User: The target is a type I restriction enzyme HsdR N-terminal domain-containing protein from Flammeovirgaceae.

Target sequence: MKLNLPPFDHKLQKREGKIYILDIIRKKYVLLFPEEWVRQHFIHFLLNEDYPKSLIQIEKGHQYNTLKRRTDLVAYSRNGKPFLLVECKAPHIKMNDAVLKQTMAYNQSYNAPFACVTNGVDHIFLSYNTTTKNYDRINQLPVFAKAL

Starting nanobody, numbered sequentially: QVQLQESGGGLVQPGGSLRLSCAASGFTIDKGTMGWFRQAPGKEREFVAASLSYIDFTNYADSVKGRFTISTDNAKNTVYLQMNSLNSGDTAVYYCAALSRDGPFDESADAWAYWGQGTQVTVSS

The two are predicted to dock like this:
């Protein structure tokens, strides 16, 4: 199944029976798997939407479970604060209310005004509502610099 | 409850062709990675070919590149291996395999979670 994200000119390498994909943010080839495929597409989607490359980071996330580490895609505002948290999932993972609640709870660690959860086919964009102290669904990727 | 069932093996003359089939159940092949391995007597199971459906990409062992073609029929949830220009070095039991759904691609057999029973291919010497 094709992703619902713009295609980009990806670069692959085969090394020792494994496949790697070029990550222009981390400036290296990283091991390819379904979630990473989604993350790489989303990085290039952000760049196409005029998010500055220098403000996009891929971070090892906060541990909620000592057995599991997550990889966070974060776009920062020009003032150095988190602007958009993106949670990437493999394409077969369904976007349901449990996934949304996990994303909302996890974003408390970042305090980003916007969040997204995506499996590359379905995308859910969220905007924090300071009046209700909860996230509202929004229809599209936030425009960069809107929050400054 | 993933089940993989191979068919289409048999005896073939050198230079001949065969098409192997692998019907999958409990696993949707258009969202995963399907592959073929083979094992000759006294040897370890070796990678032959894979279809990485999420990137629309096929990968082949050097020994079969240009002669073998992996393909899929999503409507039948079936993966195929077209084997052309067969030689005696291709004699083996051929196994269909599925990678762990969220795992990285790896040609090492121990990375693959699900296996068929195998089908014998014999190229007459």
């Amino acid at each position: 199944m094709k992703l619902n994200l713009p295609p980009f000119d990806h670069k692959l390498q085969k090394r020792e029976g494994k496949i790697y994909i070029l990550d222009i943010i981390r400036k290296k080839y990283v091991l390819l798997f379904p979630e990473e495929w989604v993350r790489q597409h989303f990085i290039h989607f952000l760049l196409n939407e005029d998010y500055p490359k220098s403000l996009i980071q891929i971070e090892k996330g906060h541990q909620y479970n000592t057995l599991k580490r997550r990889t966070d895609l974060v776009a920062y505002s020009r003032n150095g604060k988190p602007f958009l948290l993106v949670e990437c999932k493999a394409p077969h993972i369904k976007m349901n209310d449990a996934v949304l609640k996990q994303t909302m709870a996890y974003n408390q660690s970042y305090n980003a005004p916007f969040a997204c959860v995506t499996n590359g086919v379905d995308h859910i964009f969220l905007s924090y509502n300071t009046t209700t102290k909860n996230y509202d669904r929004i229809n599209q990727l936030p425009v960069f610099a809107k929050a400054l | 409850q993933v089940q993989l069932q191979e068919s289409g093996g048999g005896l073939v003359q050198p230079g001949g062709s065969l098409r192997l089939s692998c019907a999958a159940s409990g696993f949707t092949i258009d969202k995963g990675t399907m592959g073929w391995f083979r094992q000759a007597p006294g040897k370890e199971r070796e990678f032959v070919a894979a279809s990485l459906s999420y990137i629309d990409f096929t990968n082949y062992a050097d020994s079969v590149k240009g002669r073998f073609t992996i393909s899929t029929d999503n409507a039948k949830n079936t993966v195929y291996l077209q084997m052309n220009s067969l030689n005696s070095g291709d004699t083996a039991v051929y196994y269909c395999a599925a990678l762990s759904r969220d795992g990285p691609f790896d040609e090492s057999a121990d990375a693959w979670a699900y296996w068929g029973q195998g089908t014998q291919v014999t190229v007459s010497s």

All structures and binding outcomes here come from computation, not measurement.

What do the nanobody replacements K31→T, Y54→W and F57→L do?

Expert: Predicted binding is improved, and this mutant becomes the baseline. In CDR2, W54 keeps the tyrosine's contacts with target L32, F33, P34 and W37, including a backbone hydrogen bond to W37. T31 in CDR1 retains target M1 but loses H92, while L57 only grazes target L12 and I19. The larger ring may cover its hydrophobic patch better, though no replacement is isolated.

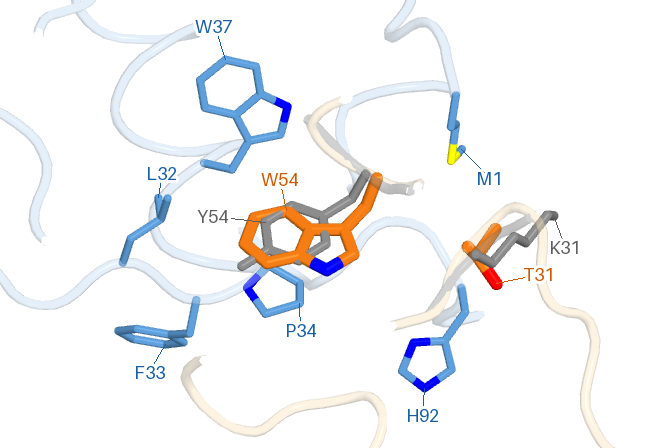
Y54→W and K31→T near target M1, L32, F33, P34, W37 and H92, with old side chains gray, new ones orange and target residues blue. These views use one predicted model apiece and draw its polar contacts as dashes; the text goes by what most predictions agree on, which may be fewer bonds.

User: What about W54→R?

Expert: It is predicted to be strongly deleterious, so W54 stays. The mutant has no reliable docked position. A flexible, charged arginine probably cannot replace an aromatic ring against the target's nonpolar L32, F33, P34 and W37.

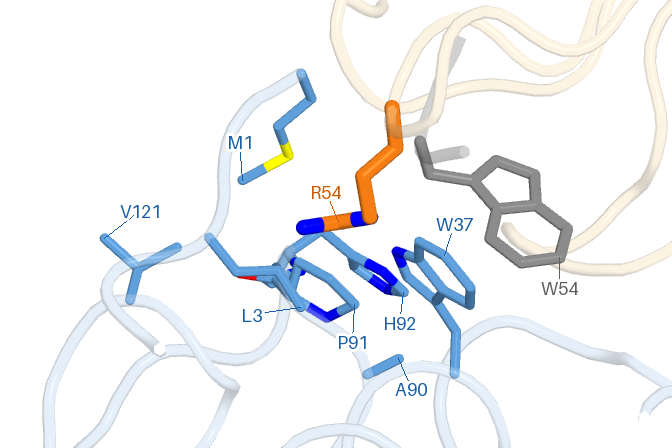
W54→R laid onto the earlier pose, near target M1, W37, P91 and H92.

User: And S53→G with D102→E?

Expert: The pair outperforms the baseline in silico and is carried forward. G53 preserves the backbone hydrogen bond to target M1, which needs no side chain. In CDR3, the longer E102 rests against target H92, where aspartate made a hydrogen bond. These contacts don't clearly explain the gain.

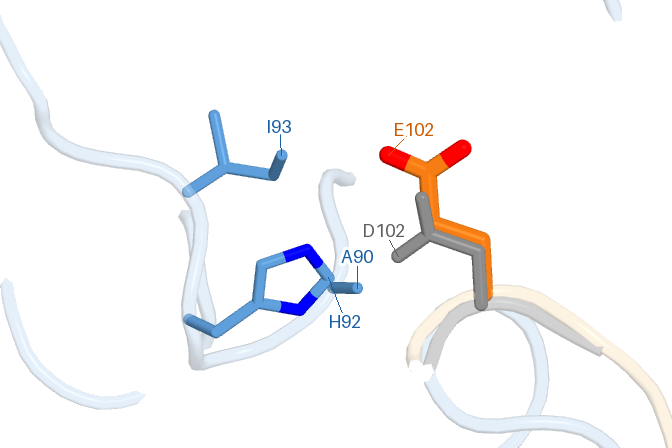
D102→E beside target A90, H92 and I93.

User: How does P104→E fare?

Expert: Predicted binding is unchanged, and P104 stays. Glutamate lies more firmly against target L31 and F33 than proline does, but bringing a charge to nonpolar residues may cancel any benefit.

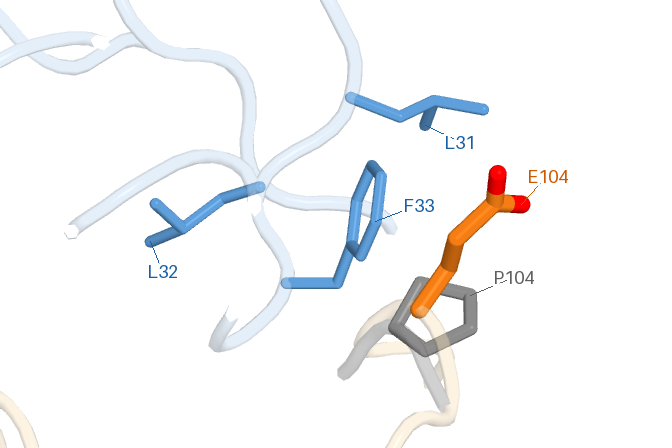
P104→E beside target L31, L32 and F33.

User: What happens with I55→L, N59→E and D106→N?

Expert: The combination is predicted to be neutral and is not kept. L55 reaches target L32 as well as W37. E59 turns a hydrogen bond with target K14 into a salt bridge, while N106 gives up the salt bridge to target K18. The gains and the loss may offset each other.

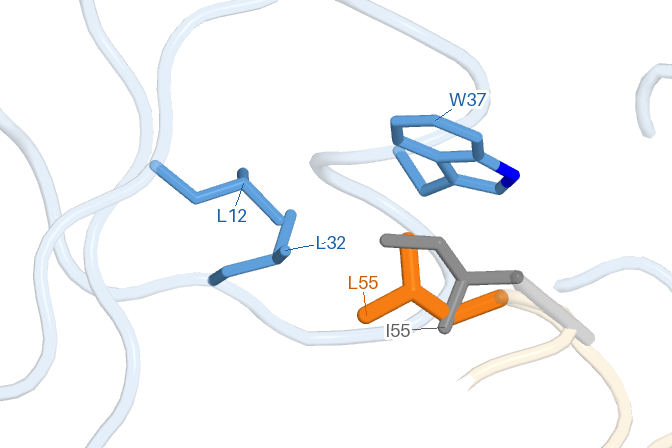
I55→L near target L12, L32 and W37.

User: And L57→S, R101→Q and G103→F?

Expert: They perform about level with the baseline in silico, so it stands. S57 loses leucine's faint contact with target L12 and I19, and Q101 leans on target H92 as arginine did. Even the bulky F103 only brushes target F33 and P34, suggesting that these side chains contribute little.

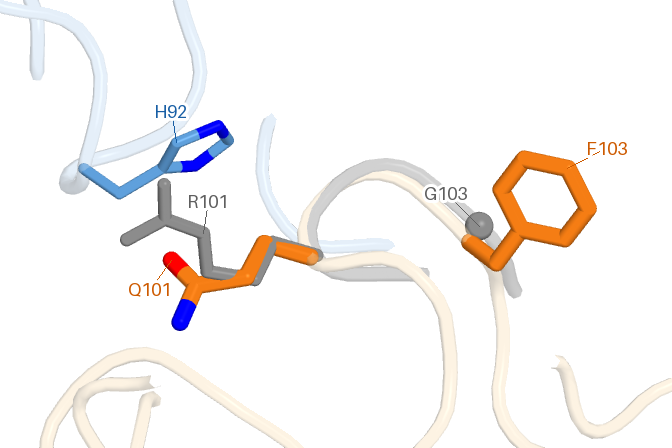
R101→Q and G103→F, with target H92.

User: What comes of D56→T, L57→R and E107→L?

Expert: Predicted binding is reduced, and the mutant is dropped. T56 gains a hydrogen bond to the backbone of target M1, and R57 gains one to target H10. L107 keeps its backbone bond with target G17 but cannot form glutamate's salt bridge to target K14. That loss plausibly outweighs the new bonds.

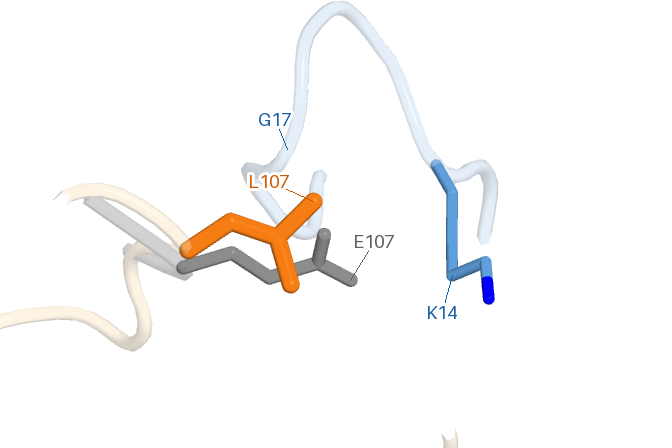
E107→L beside target K14 and G17.

User: How about D56→L with F105→I?

Expert: This pair underperforms by a wide margin in silico and is discarded. L56, like aspartate, hardly meets target M1. I105 still touches target I19 and adds a backbone hydrogen bond to target L32, while binder T31 loses a contact with target H92. The contacts leave so large a drop unexplained, though a branched side chain may fit less well than a flat ring.

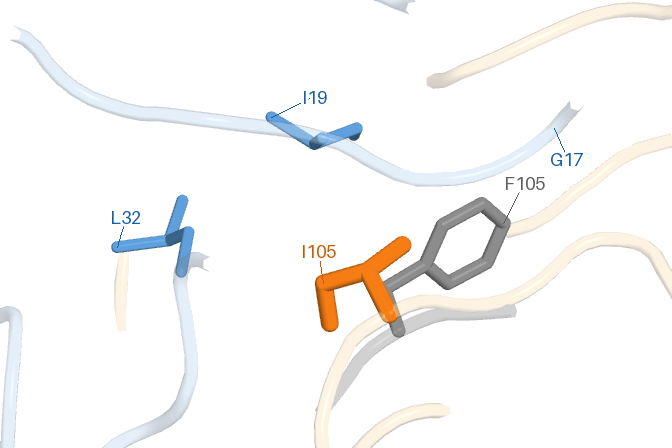
F105→I among target G17, I19 and L32.

User: What if F105→I comes with D30→N and D106→I?

Expert: Predicted binding is sharply reduced, so none is kept. N30 loses aspartate's hydrogen bond to the backbone of target M1, and I106 loses the salt bridge to target K18. I105 gains backbone bonds to target I19 and L32, which apparently do not compensate. F105→I is a shared suspect, but its effect cannot be separated.

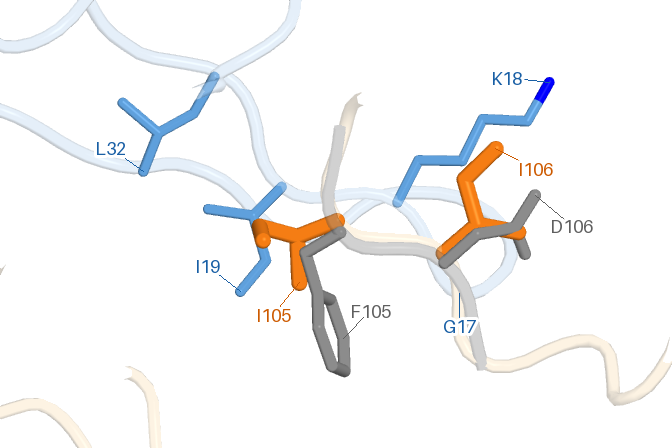
F105→I and D106→I near target G17, K18, I19 and L32.

User: What does I55→A do alone?

Expert: It is predicted to be beneficial and joins the baseline. Alanine still contacts target W37, and binder L57 now settles against target L12. A smaller side chain may let CDR2 sit more snugly.

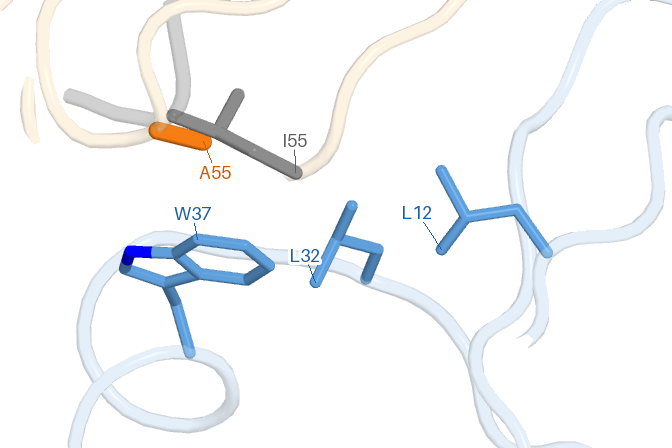
I55→A near target L12, L32 and W37.

User: And A55→L, G103→M and D106→E?

Expert: The mutant underperforms in silico, leaving the baseline in place. L55 adds contact with target L32, but binder L57 leaves target L12 and binder D30 leaves target M1. M103 only skims target F33 and P34, and E106 loses the salt bridge to target K18 despite keeping its charge. Renewed bulk at 55 and a misplaced carboxylate could both contribute.

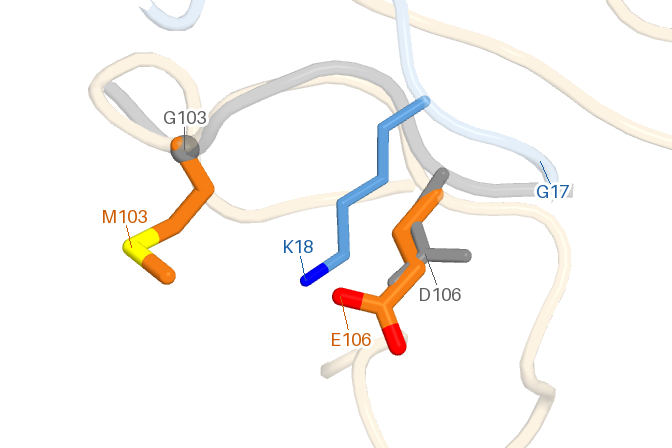
D106→E and G103→M, with target G17 and K18.

User: What about G53→P with D106→N?

Expert: Together they are predicted to be deleterious and are set aside. P53 retains the backbone bond to target M1, but binder D30 loses its hold on that residue, perhaps because proline stiffens the neighboring loop. N106 again lacks the salt bridge to target K18, this time without a new one at binder position 59.

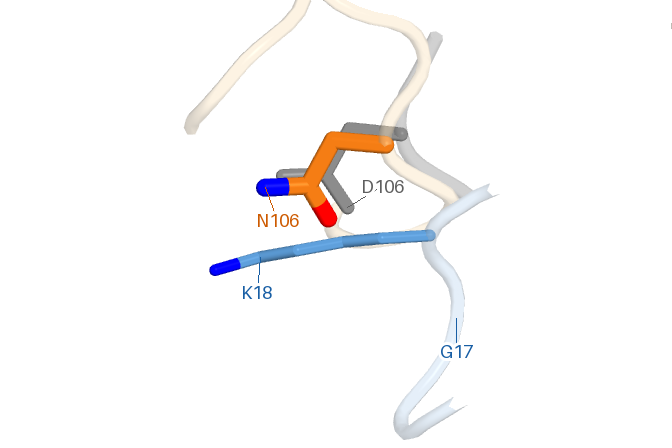
D106→N beside target G17 and K18.

User: How do D30→N, A55→R and E107→N fare?

Expert: Predicted binding is greatly reduced, and the baseline holds. No trustworthy pose emerges, so the new contacts are unknown. The mutant removes acidic partners of target M1 and K14 and puts a long, charged side chain where alanine met target W37. Any of these could be responsible.

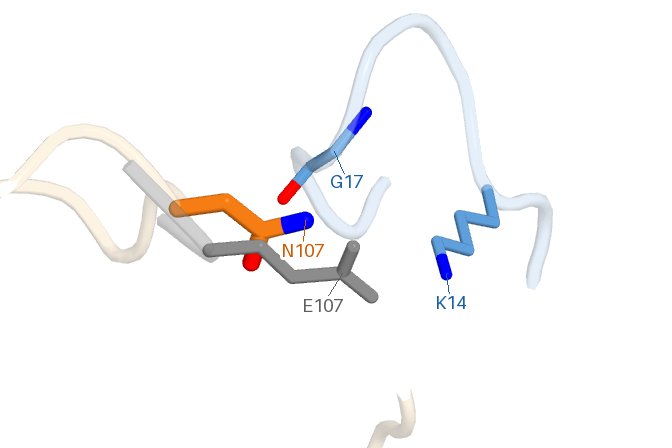
E107→N with target K14 and G17.

User: And L52→F, R101→Q and F105→I?

Expert: This set underperforms in silico and is not adopted. The nanobody shifts: F52 presses against target I19, I105 moves from I19 to target L67, and Q101 stays by target H92. Binder N59 loses its hydrogen bond to target K14, and binder D106 its packing against target K18. The ring at 105 may help hold CDR3 in position, although F52 could also drive the shift.

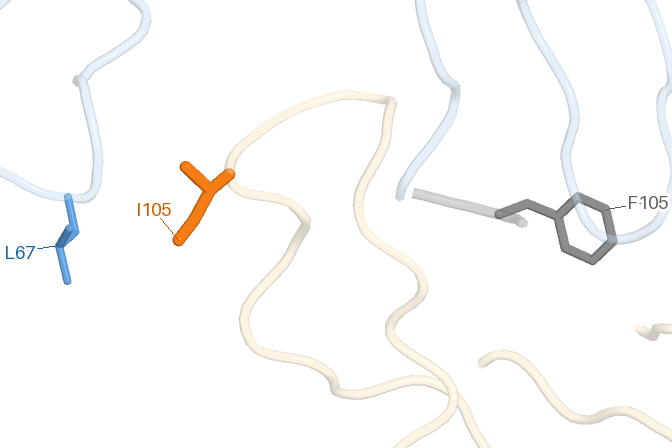
F105→I near target L67, with the old binder laid onto the new pose.

User: What is the effect of T31→S with G103→N?

Expert: Predicted binding is essentially unchanged, so the baseline remains. S31 keeps target M1 but loses H92, and N103 stays at the fringe of target F33 and P34. Binder P104 gains contact with F33, possibly balancing the small loss.

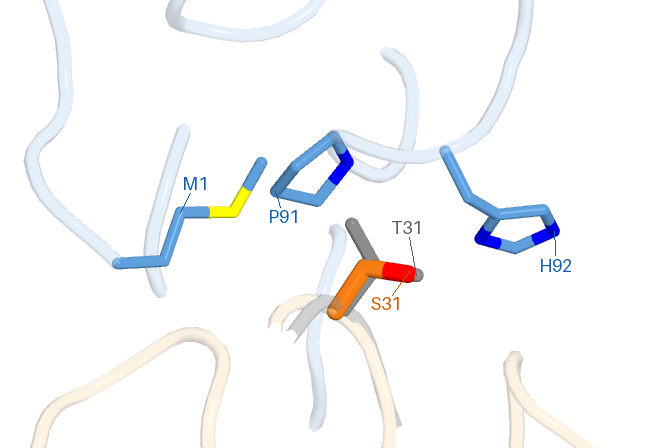
T31→S near target M1, P91 and H92.

User: And D30→S, S100→D and R101→P?

Expert: These are predicted to be neutral and are not retained. S30 gives up the hydrogen bond to target M1, while binder T31 picks up target P91. Position 100 makes no lasting contact either way, and P101 still rests on target H92. Neither the D30 bond nor the R101 charge appears essential.

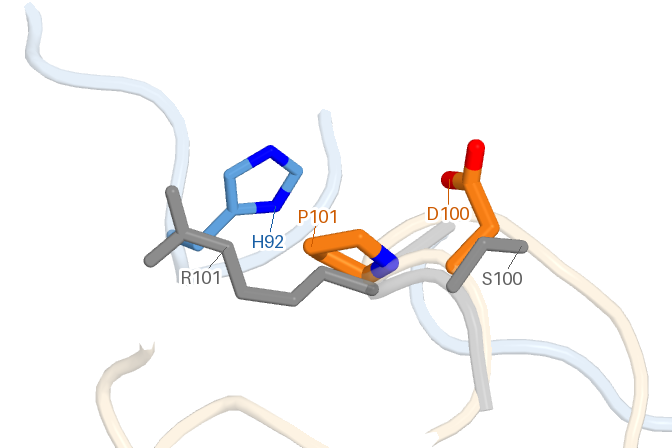
R101→P and S100→D, with target H92.

User: Which design is best overall, and what does this target want from a binder?

Expert: The best carries K31→T, S53→G, Y54→W, I55→A, F57→L and D102→E. It far outperforms the starting nanobody in silico, with a confidently modelled interface.

Its sequence is: QVQLQESGGGLVQPGGSLRLSCAASGFTIDTGTMGWFRQAPGKEREFVAASLGWADLTNYADSVKGRFTISTDNAKNTVYLQMNSLNSGDTAVYYCAALSREGPFDESADAWAYWGQGTQVTVSS

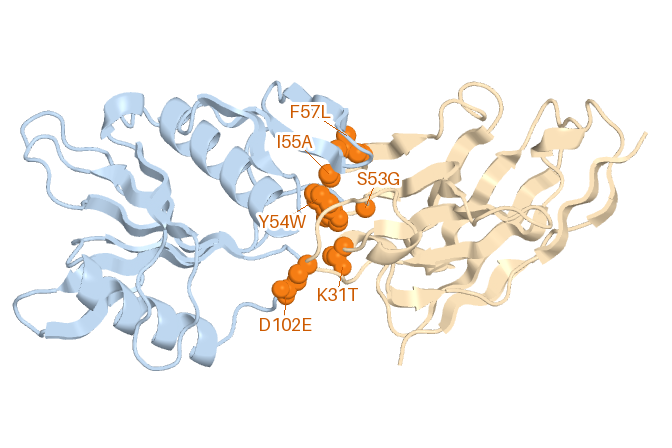
The whole final complex, with the target pale blue, the binder pale orange and side chains that differ from the start as orange spheres.

In CDR2, the predictions favor an aromatic residue at binder position 54 against target L32, F33, P34 and W37, with a small alanine beside it at 55. In CDR3, they favor keeping F105 against target I19, D106 paired with target K18, and E107 paired with target K14. That CDR3 evidence is less direct, because those residues only change alongside others.

Binder D30, T31 and G53 hold target M1, and R101 and E102 meet target H92. Positions 30, 31, 57, 100, 101, 103 and 104 each accept some replacement with little predicted effect.

The predictions argue against arginine at 54 and, more tentatively, against bulk at 55, proline at 53, isoleucine at 105 and losing salt bridges to the target's lysines without compensation. Extra hydrogen bonds or contacts do not by themselves ensure better predicted binding.